Researcher: The starting design is an 86-residue minibinder: DILKKLSVKELVKILRKLKKILEKVIKEYAKKKKSEDAKIRVKIAKIAIEFYKRALKRPKQDKKYLISSINDAINNINILLKKIKQ

Its target is a putative glutamate 5-kinase from an unclassified Paenibacillus, possibly just one domain: MKKQWVSFHSQPQGSITVDEGAETALLTGGKSLLPAGIRGSEGDYHPGDVVEVRNLHQETIGRGVVNYAAWQVQAAAGLSSDEVRQRLDVSRIEVIHRDEWVPM

The two are predicted to dock like this:
Amino acid sequence: MKKQWVSFHSQPQGSITVDEGAETALLTGGKSLLPAGIRGSEGDYHPGDVVEVRNLHQETIGRGVVNYAAWQVQAAAGLSSDEVRQRLDVSRIEVIHRDEWVPM
Amino acid sequence: DILKKLSVKELVKILRKLKKILEKVIKEYAKKKKSEDAKIRVKIAKIAIEFYKRALKRPKQDKKYLISSINDAINNINILLKKIKQ
Repeated sequence: MKKQWVSFHSQPQGSITVDEGAETALLTGGKSLLPAGIRGSEGDYHPGDVVEVRNLHQETIGRGVVNYAAWQVQAAAGLSSDEVRQRLDVSRIEVIHRDEWVPM
Repeated sequence: DILKKLSVKELVKILRKLKKILEKVIKEYAKKKKSEDAKIRVKIAKIAIEFYKRALKRPKQDKKYLISSINDAINNINILLKKIKQ
């Protein structure tokens, strides 16, 4: 089931590195990935693309559909939601919504 | 959307022009605004410039990617121009 969903979106266009707090929130808290928990980004992806999510040890913890372009993720990384709204024109604050993410 | 009717070649030409305009606007903004907020906004706009450069070097990108980049570039230009006036 997870593999079929991941295979449907199977070609990641890049990766996002998250801190320990965001890793816990994603794996155990059922929460969306917010900019404040992002520590790095790789690749040239666009809204709607699938990316790998990695922890600080570069271990893949899952995959998800991003709501941001890669340049927006790079610009938003580590910022609070208010700072992102102030400086970026994004349609959603969640970089990856909890319903569009699959742990691995 | 009007951009969807354009060819890839036309979209590349538009994005190239917008990138040059944004570069000029960044320079003008950086000369006039020196706050920490302004420095962060310049950094953000430069990050976008680097992504547009890559898009222009790889014309294999589909029209949706080019259209998204064009809309982003227009928005970045407008944000900085408004801030210059403030």

How does the binder sit?

Modeller: Mostly on its second helix. There I40, I44, I47, A48 and F51 cover a target patch running from R87 past A75 to W71 and A70, flanked by salt bridges. The third helix reaches the target's H46, W71 and D89. All structures and binding effects here come from computation, not measurement.

Researcher: The first mutant combines I44->F, P59->G and S69->N. Of these, only I44 has steady contacts, with the target's A75 and R87. Would it bind better or worse?

Modeller: Far worse, by prediction. It has no reliable placement on the target, and no single replacement can be blamed yet.

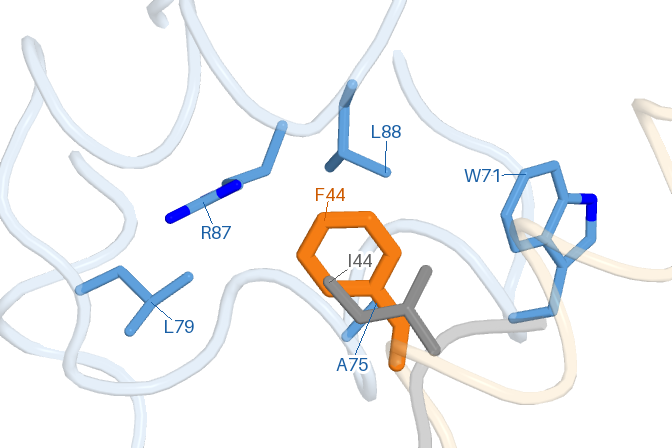
Position 44 in the I44->F mutant near target A75 and R87, with the old side chain gray, the new orange and target residues blue. These views use one predicted model apiece and draw its polar contacts as dashes; some don't hold up in repeat predictions, and the text doesn't count them.

Researcher: Rank I44->F alone against the starting design.

Modeller: The starting design appears far stronger, and the mutant's pose is uncertain. This replacement suffices for the loss, perhaps because this design accommodates the ring poorly.

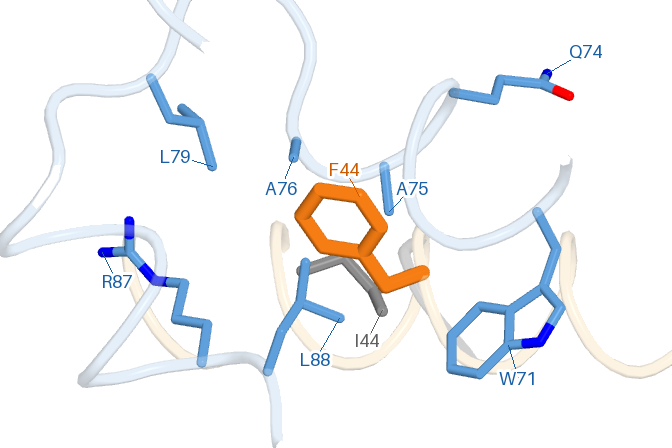
I44->F laid onto the earlier pose, near target A75, R87 and L88.

Researcher: What does S69->N alone do to predicted affinity? That third-helix serine has no steady partner.

Modeller: It holds about steady. N69 grazes the target's H46, binder R58 gains a salt bridge to target D44, and binder N76 meets W71, while R54 rests less against D44. These shifts seem to bring little, and the starting design stays.

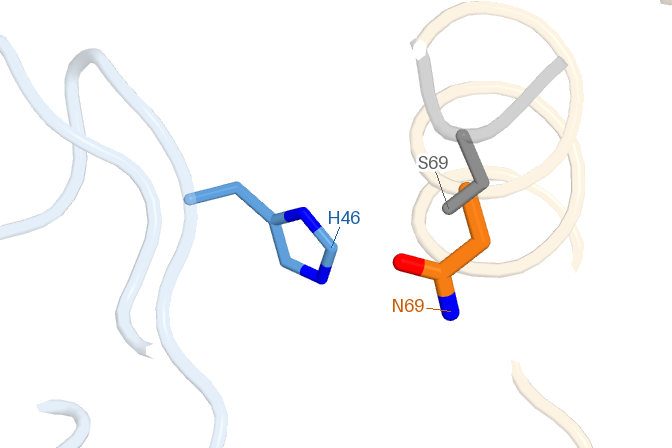
S69->N beside target H46.

Researcher: D37, in the second helix, forms a salt bridge with the target's R87. Is D37->Y better or worse?

Modeller: Far worse in the prediction, with no dependable pose. Losing the negative charge opposite the arginine is a likely cause.

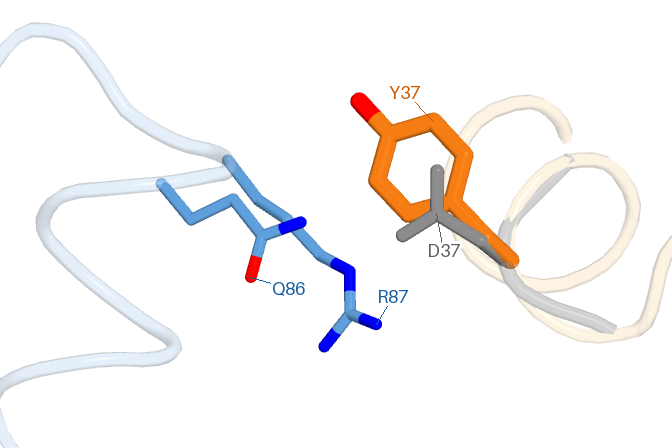
D37->Y laid onto the earlier pose, near target Q86 and R87.

Researcher: D62 lies in a loop, without lasting target contact. How does D62->L rank?

Modeller: The starting design is predicted to bind far more strongly. The mutant finds no clear position, which the contacts don't explain.

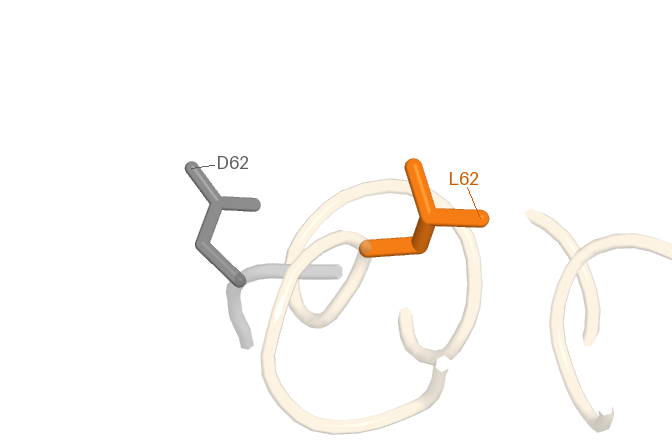
D62->L laid onto the earlier pose, with no target residue close enough to draw.

Researcher: Describe the effect of Y29->F, at a first-helix site with no steady target contact.

Modeller: Predicted affinity falls sharply, and the pose becomes doubtful. The lost hydroxyl might matter within the binder, but that is conjecture.

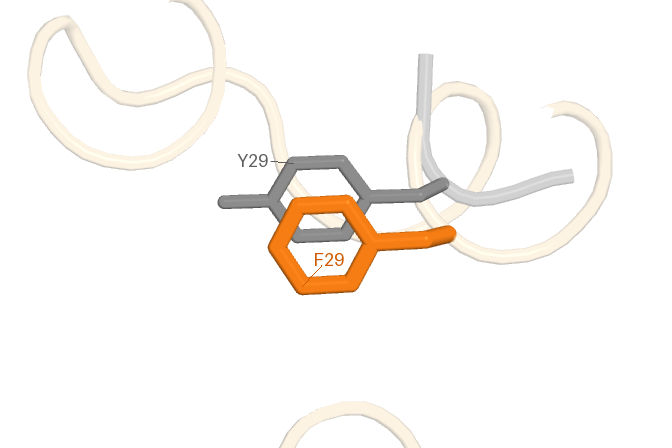
Y29->F, with no target residue near enough to show.

Researcher: A48 rests against the target's W71. Would A48->M help or hurt?

Modeller: It is predicted to hurt, and the placement is unreliable. Methionine may need more room than the tryptophan leaves.

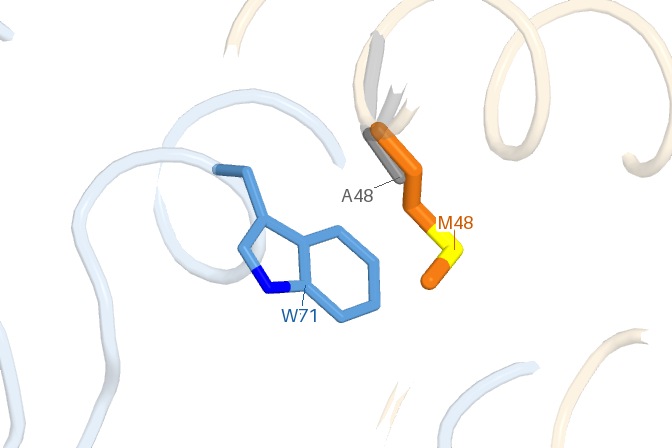
A48->M beside target W71.

Researcher: Back at the salt bridge to R87, rank D37->S.

Modeller: The starting design looks far stronger, and the mutant has no convincing pose. A small polar residue fares like tyrosine, pointing to charge over size.

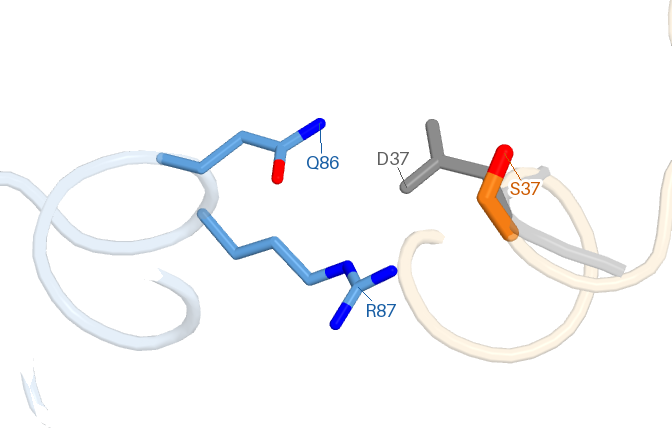
D37->S laid onto the earlier pose, near target Q86 and R87.

Researcher: And what does D37->H do at that bridge?

Modeller: Predicted affinity drops steeply, again without a trustworthy pose. Histidine can hydrogen-bond, but presumably cannot substitute for a carboxylate facing arginine.

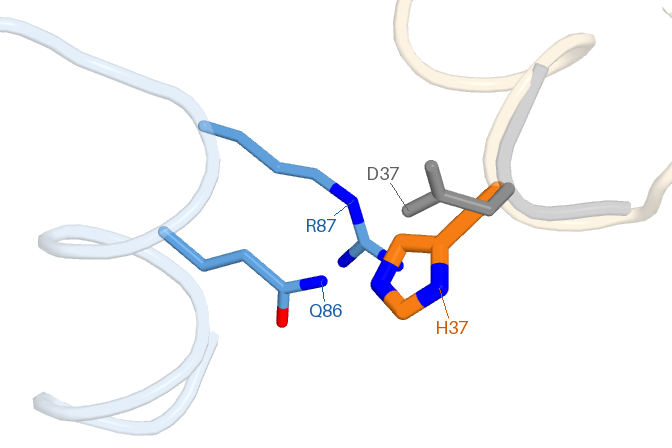
D37->H laid onto the earlier pose, near target Q86 and R87.

Researcher: Is A48->G, against the target's W71, better or worse?

Modeller: Far worse, as modelled, with the placement uncertain. Glycine removes the methyl group touching the ring and may also loosen the helix.

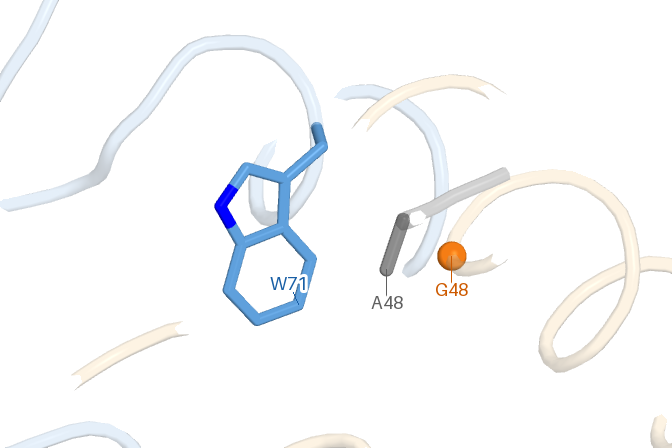
A48->G beside target W71.

Researcher: Now rank D62->L, S69->N and the third-helix replacement L80->I together. None of the original residues touches the target steadily.

Modeller: The mutant appears stronger and becomes the best design so far, keeping all three. L62 and I80 still lack steady contacts, N69 brushes target H46, and binder R58 takes over from R54 in lying against target D44, adding a salt bridge. Similar shifts accompanied S69->N alone without benefit, so they don't explain the gain. D62->L alone was harmful and L80->I is never isolated, so credit belongs to the combination.

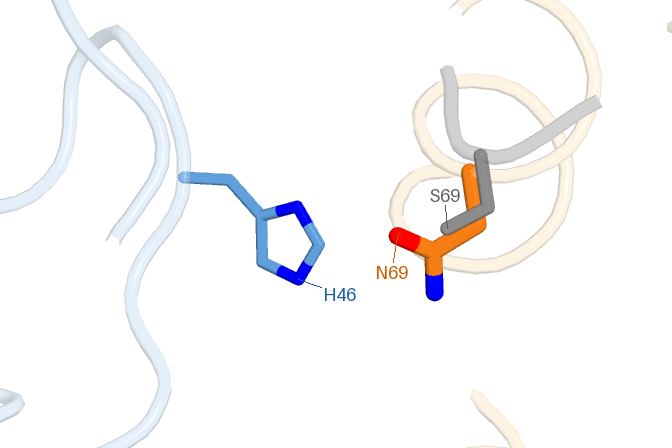
S69->N in the combined mutant, beside target H46.

Researcher: In that design, third-helix Y65 lies against the target's H46 and D49, hydrogen-bonding to D49. What follows from Y65->E?

Modeller: Predicted affinity falls a long way, and no pose is dependable. Glutamate gives up the ring and hydroxyl, and probably repels D49.

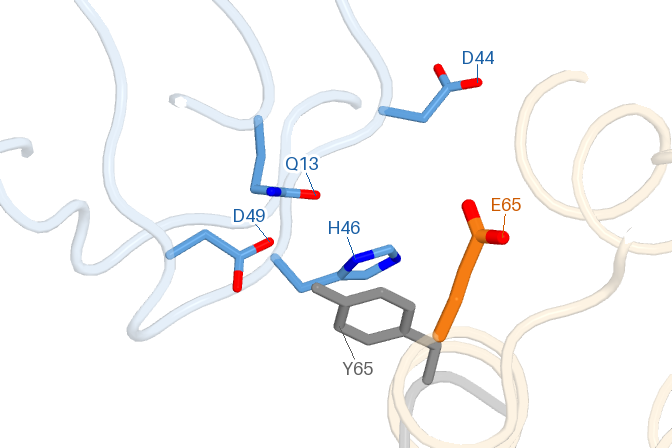
Y65->E near target H46 and D49.

Researcher: Next come I40->M, F51->Y and D72->L. I40 touches target R87, F51 meets D44, A70 and W71, and D72 hydrogen-bonds to W71. Better or worse?

Modeller: Far worse by prediction, with no clear docking position. Leucine cannot keep that hydrogen bond, but any of the replacements could be responsible.

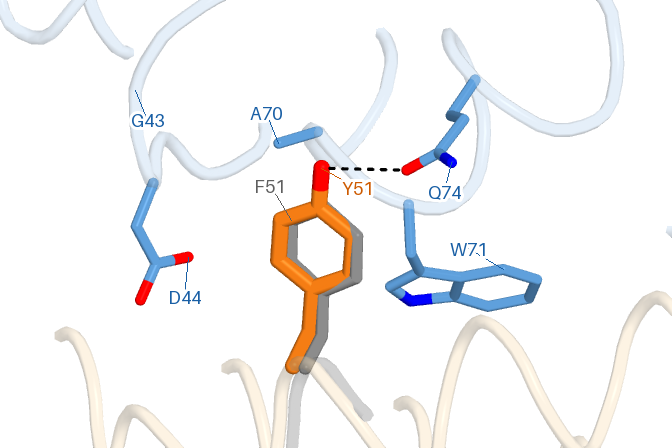
F51->Y in the combined mutant, near target D44, A70 and W71.

Researcher: Y52, in the second helix, only skims target W71. Rank Y52->I against the best design so far.

Modeller: The best design so far looks far stronger, and the mutant's pose is unsure. So light a contact hardly explains that; the tyrosine may support the binder's own fold.

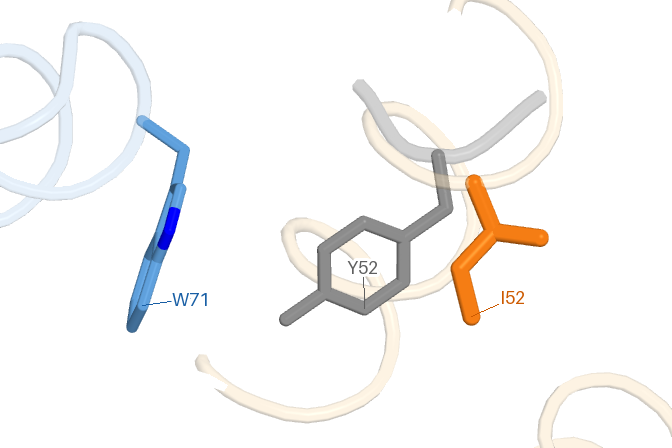
Y52->I laid onto the earlier pose, near target W71.

Researcher: Nearby E50 has no regular target partner. Describe the effect of E50->Q.

Modeller: Predicted affinity falls. Q50 has no partner either, but binder S68 loses a hydrogen bond to target H46, suggesting an indirect effect.

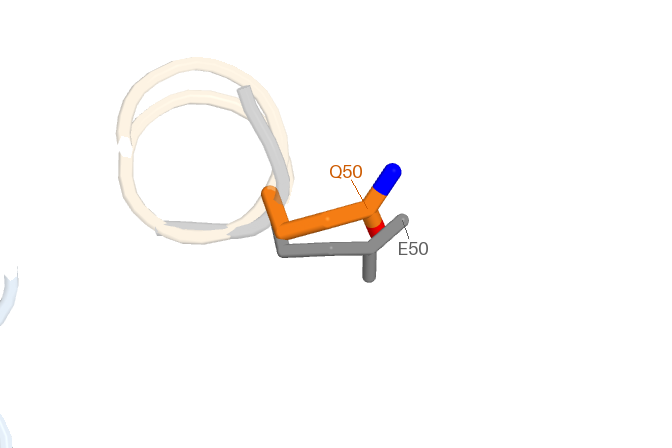
E50->Q, with no target residue within drawing range.

Researcher: Would A48->L, facing the target's W71, be better or worse?

Modeller: Worse, the prediction says. Leucine still meets W71, but contacts shift. Binder I44 trades target A75 for L88, R41 moves its hydrogen bond from the backbone of Q86 to that of R87, F51 reaches H46, and D37 loses its salt bridge. The added bulk probably displaces the helix; alanine seems the best fit tried here.

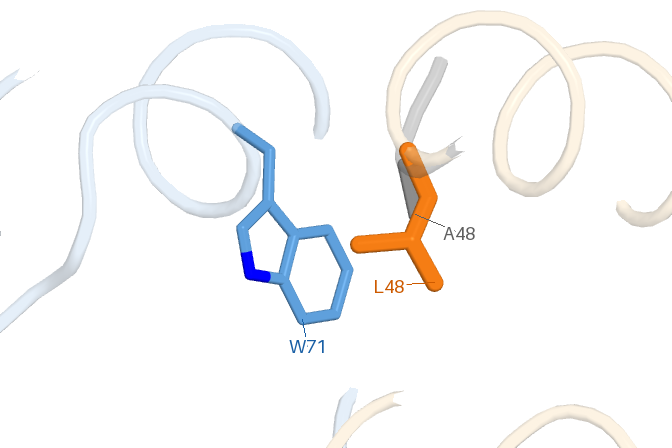
A48->L beside target W71.

Researcher: Rank I44->F on the best design so far, where I44 still touches target A75 and R87.

Modeller: The mutant appears stronger and is carried forward. F44 keeps those contacts and adds target L88, though binder R58 no longer lies snugly against D44. The ring plausibly fills this greasy patch more fully. It was predicted to harm the starting design badly, so its value evidently depends on the changes at 62, 69 and 80, for reasons the contacts leave unclear.

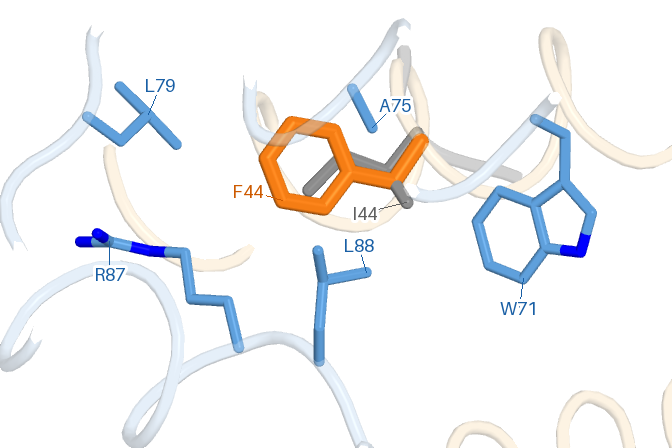
I44->F near target A75, L79, R87 and L88.

Researcher: Third-helix N76 now rests against the target's W71. What does N76->L do?

Modeller: Predicted affinity rises, and the replacement stays. L76 also lies against W71, where a hydrocarbon probably suits the ring better than an amide. The gain comes despite binder R54 losing its salt bridge to target D44.

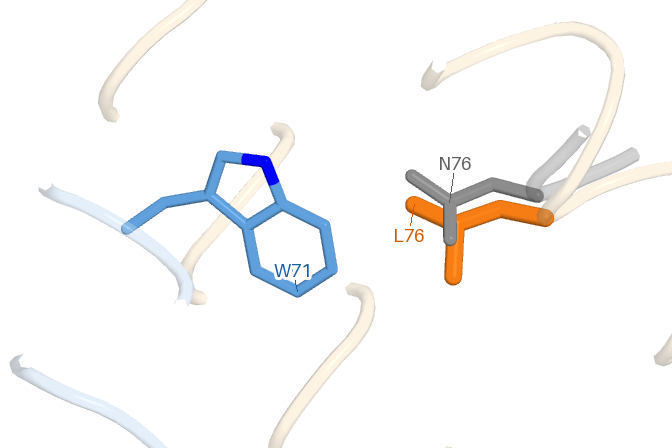
N76->L beside target W71.

Researcher: Which design is best overall?

Modeller: That one, carrying I44->F, D62->L, S69->N, N76->L and L80->I. It is predicted to bind far better than the start, with a confidently modelled interface. Its sequence is: DILKKLSVKELVKILRKLKKILEKVIKEYAKKKKSEDAKIRVKFAKIAIEFYKRALKRPKQLKKYLISNINDAINLINIILKKIKQ

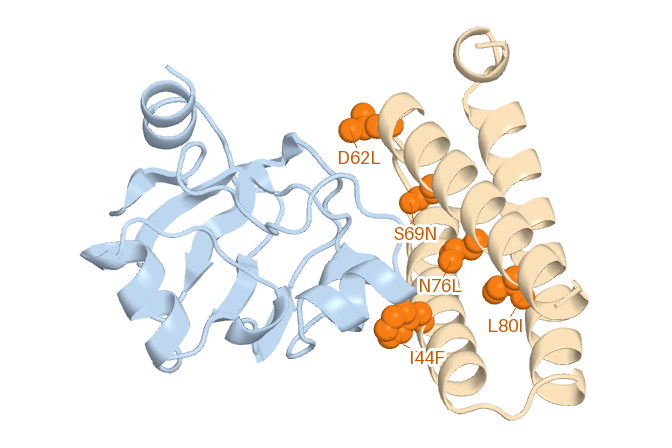
The final complex, with the target pale blue, the binder pale orange and side chains differing from the start as orange spheres.

Researcher: So what does this target want from a binder?

Modeller: The predictions favor surrounding its W71 with nonpolar side chains, the binder's I47, A48, F51 and L76, with D72 supplying a hydrogen bond. Position 48 does best with alanine. Phenylalanine at 44 covers the target's A75, L79, R87 and L88, though it helps only in the design already altered at 62, 69 and 80.

Around that core, they favor aspartate at 37 facing target R87 and tyrosine at 65 against H46 and D49. Binder R41, R58 and N75 add polar links to Q86, D44 and D89 respectively, although none is tested by replacement.

They disfavor removing the charge at 37, putting an acid at 65, and making 48 larger or smaller. Nor are Y29, E50 and Y52 safe to change just because they make little or no target contact.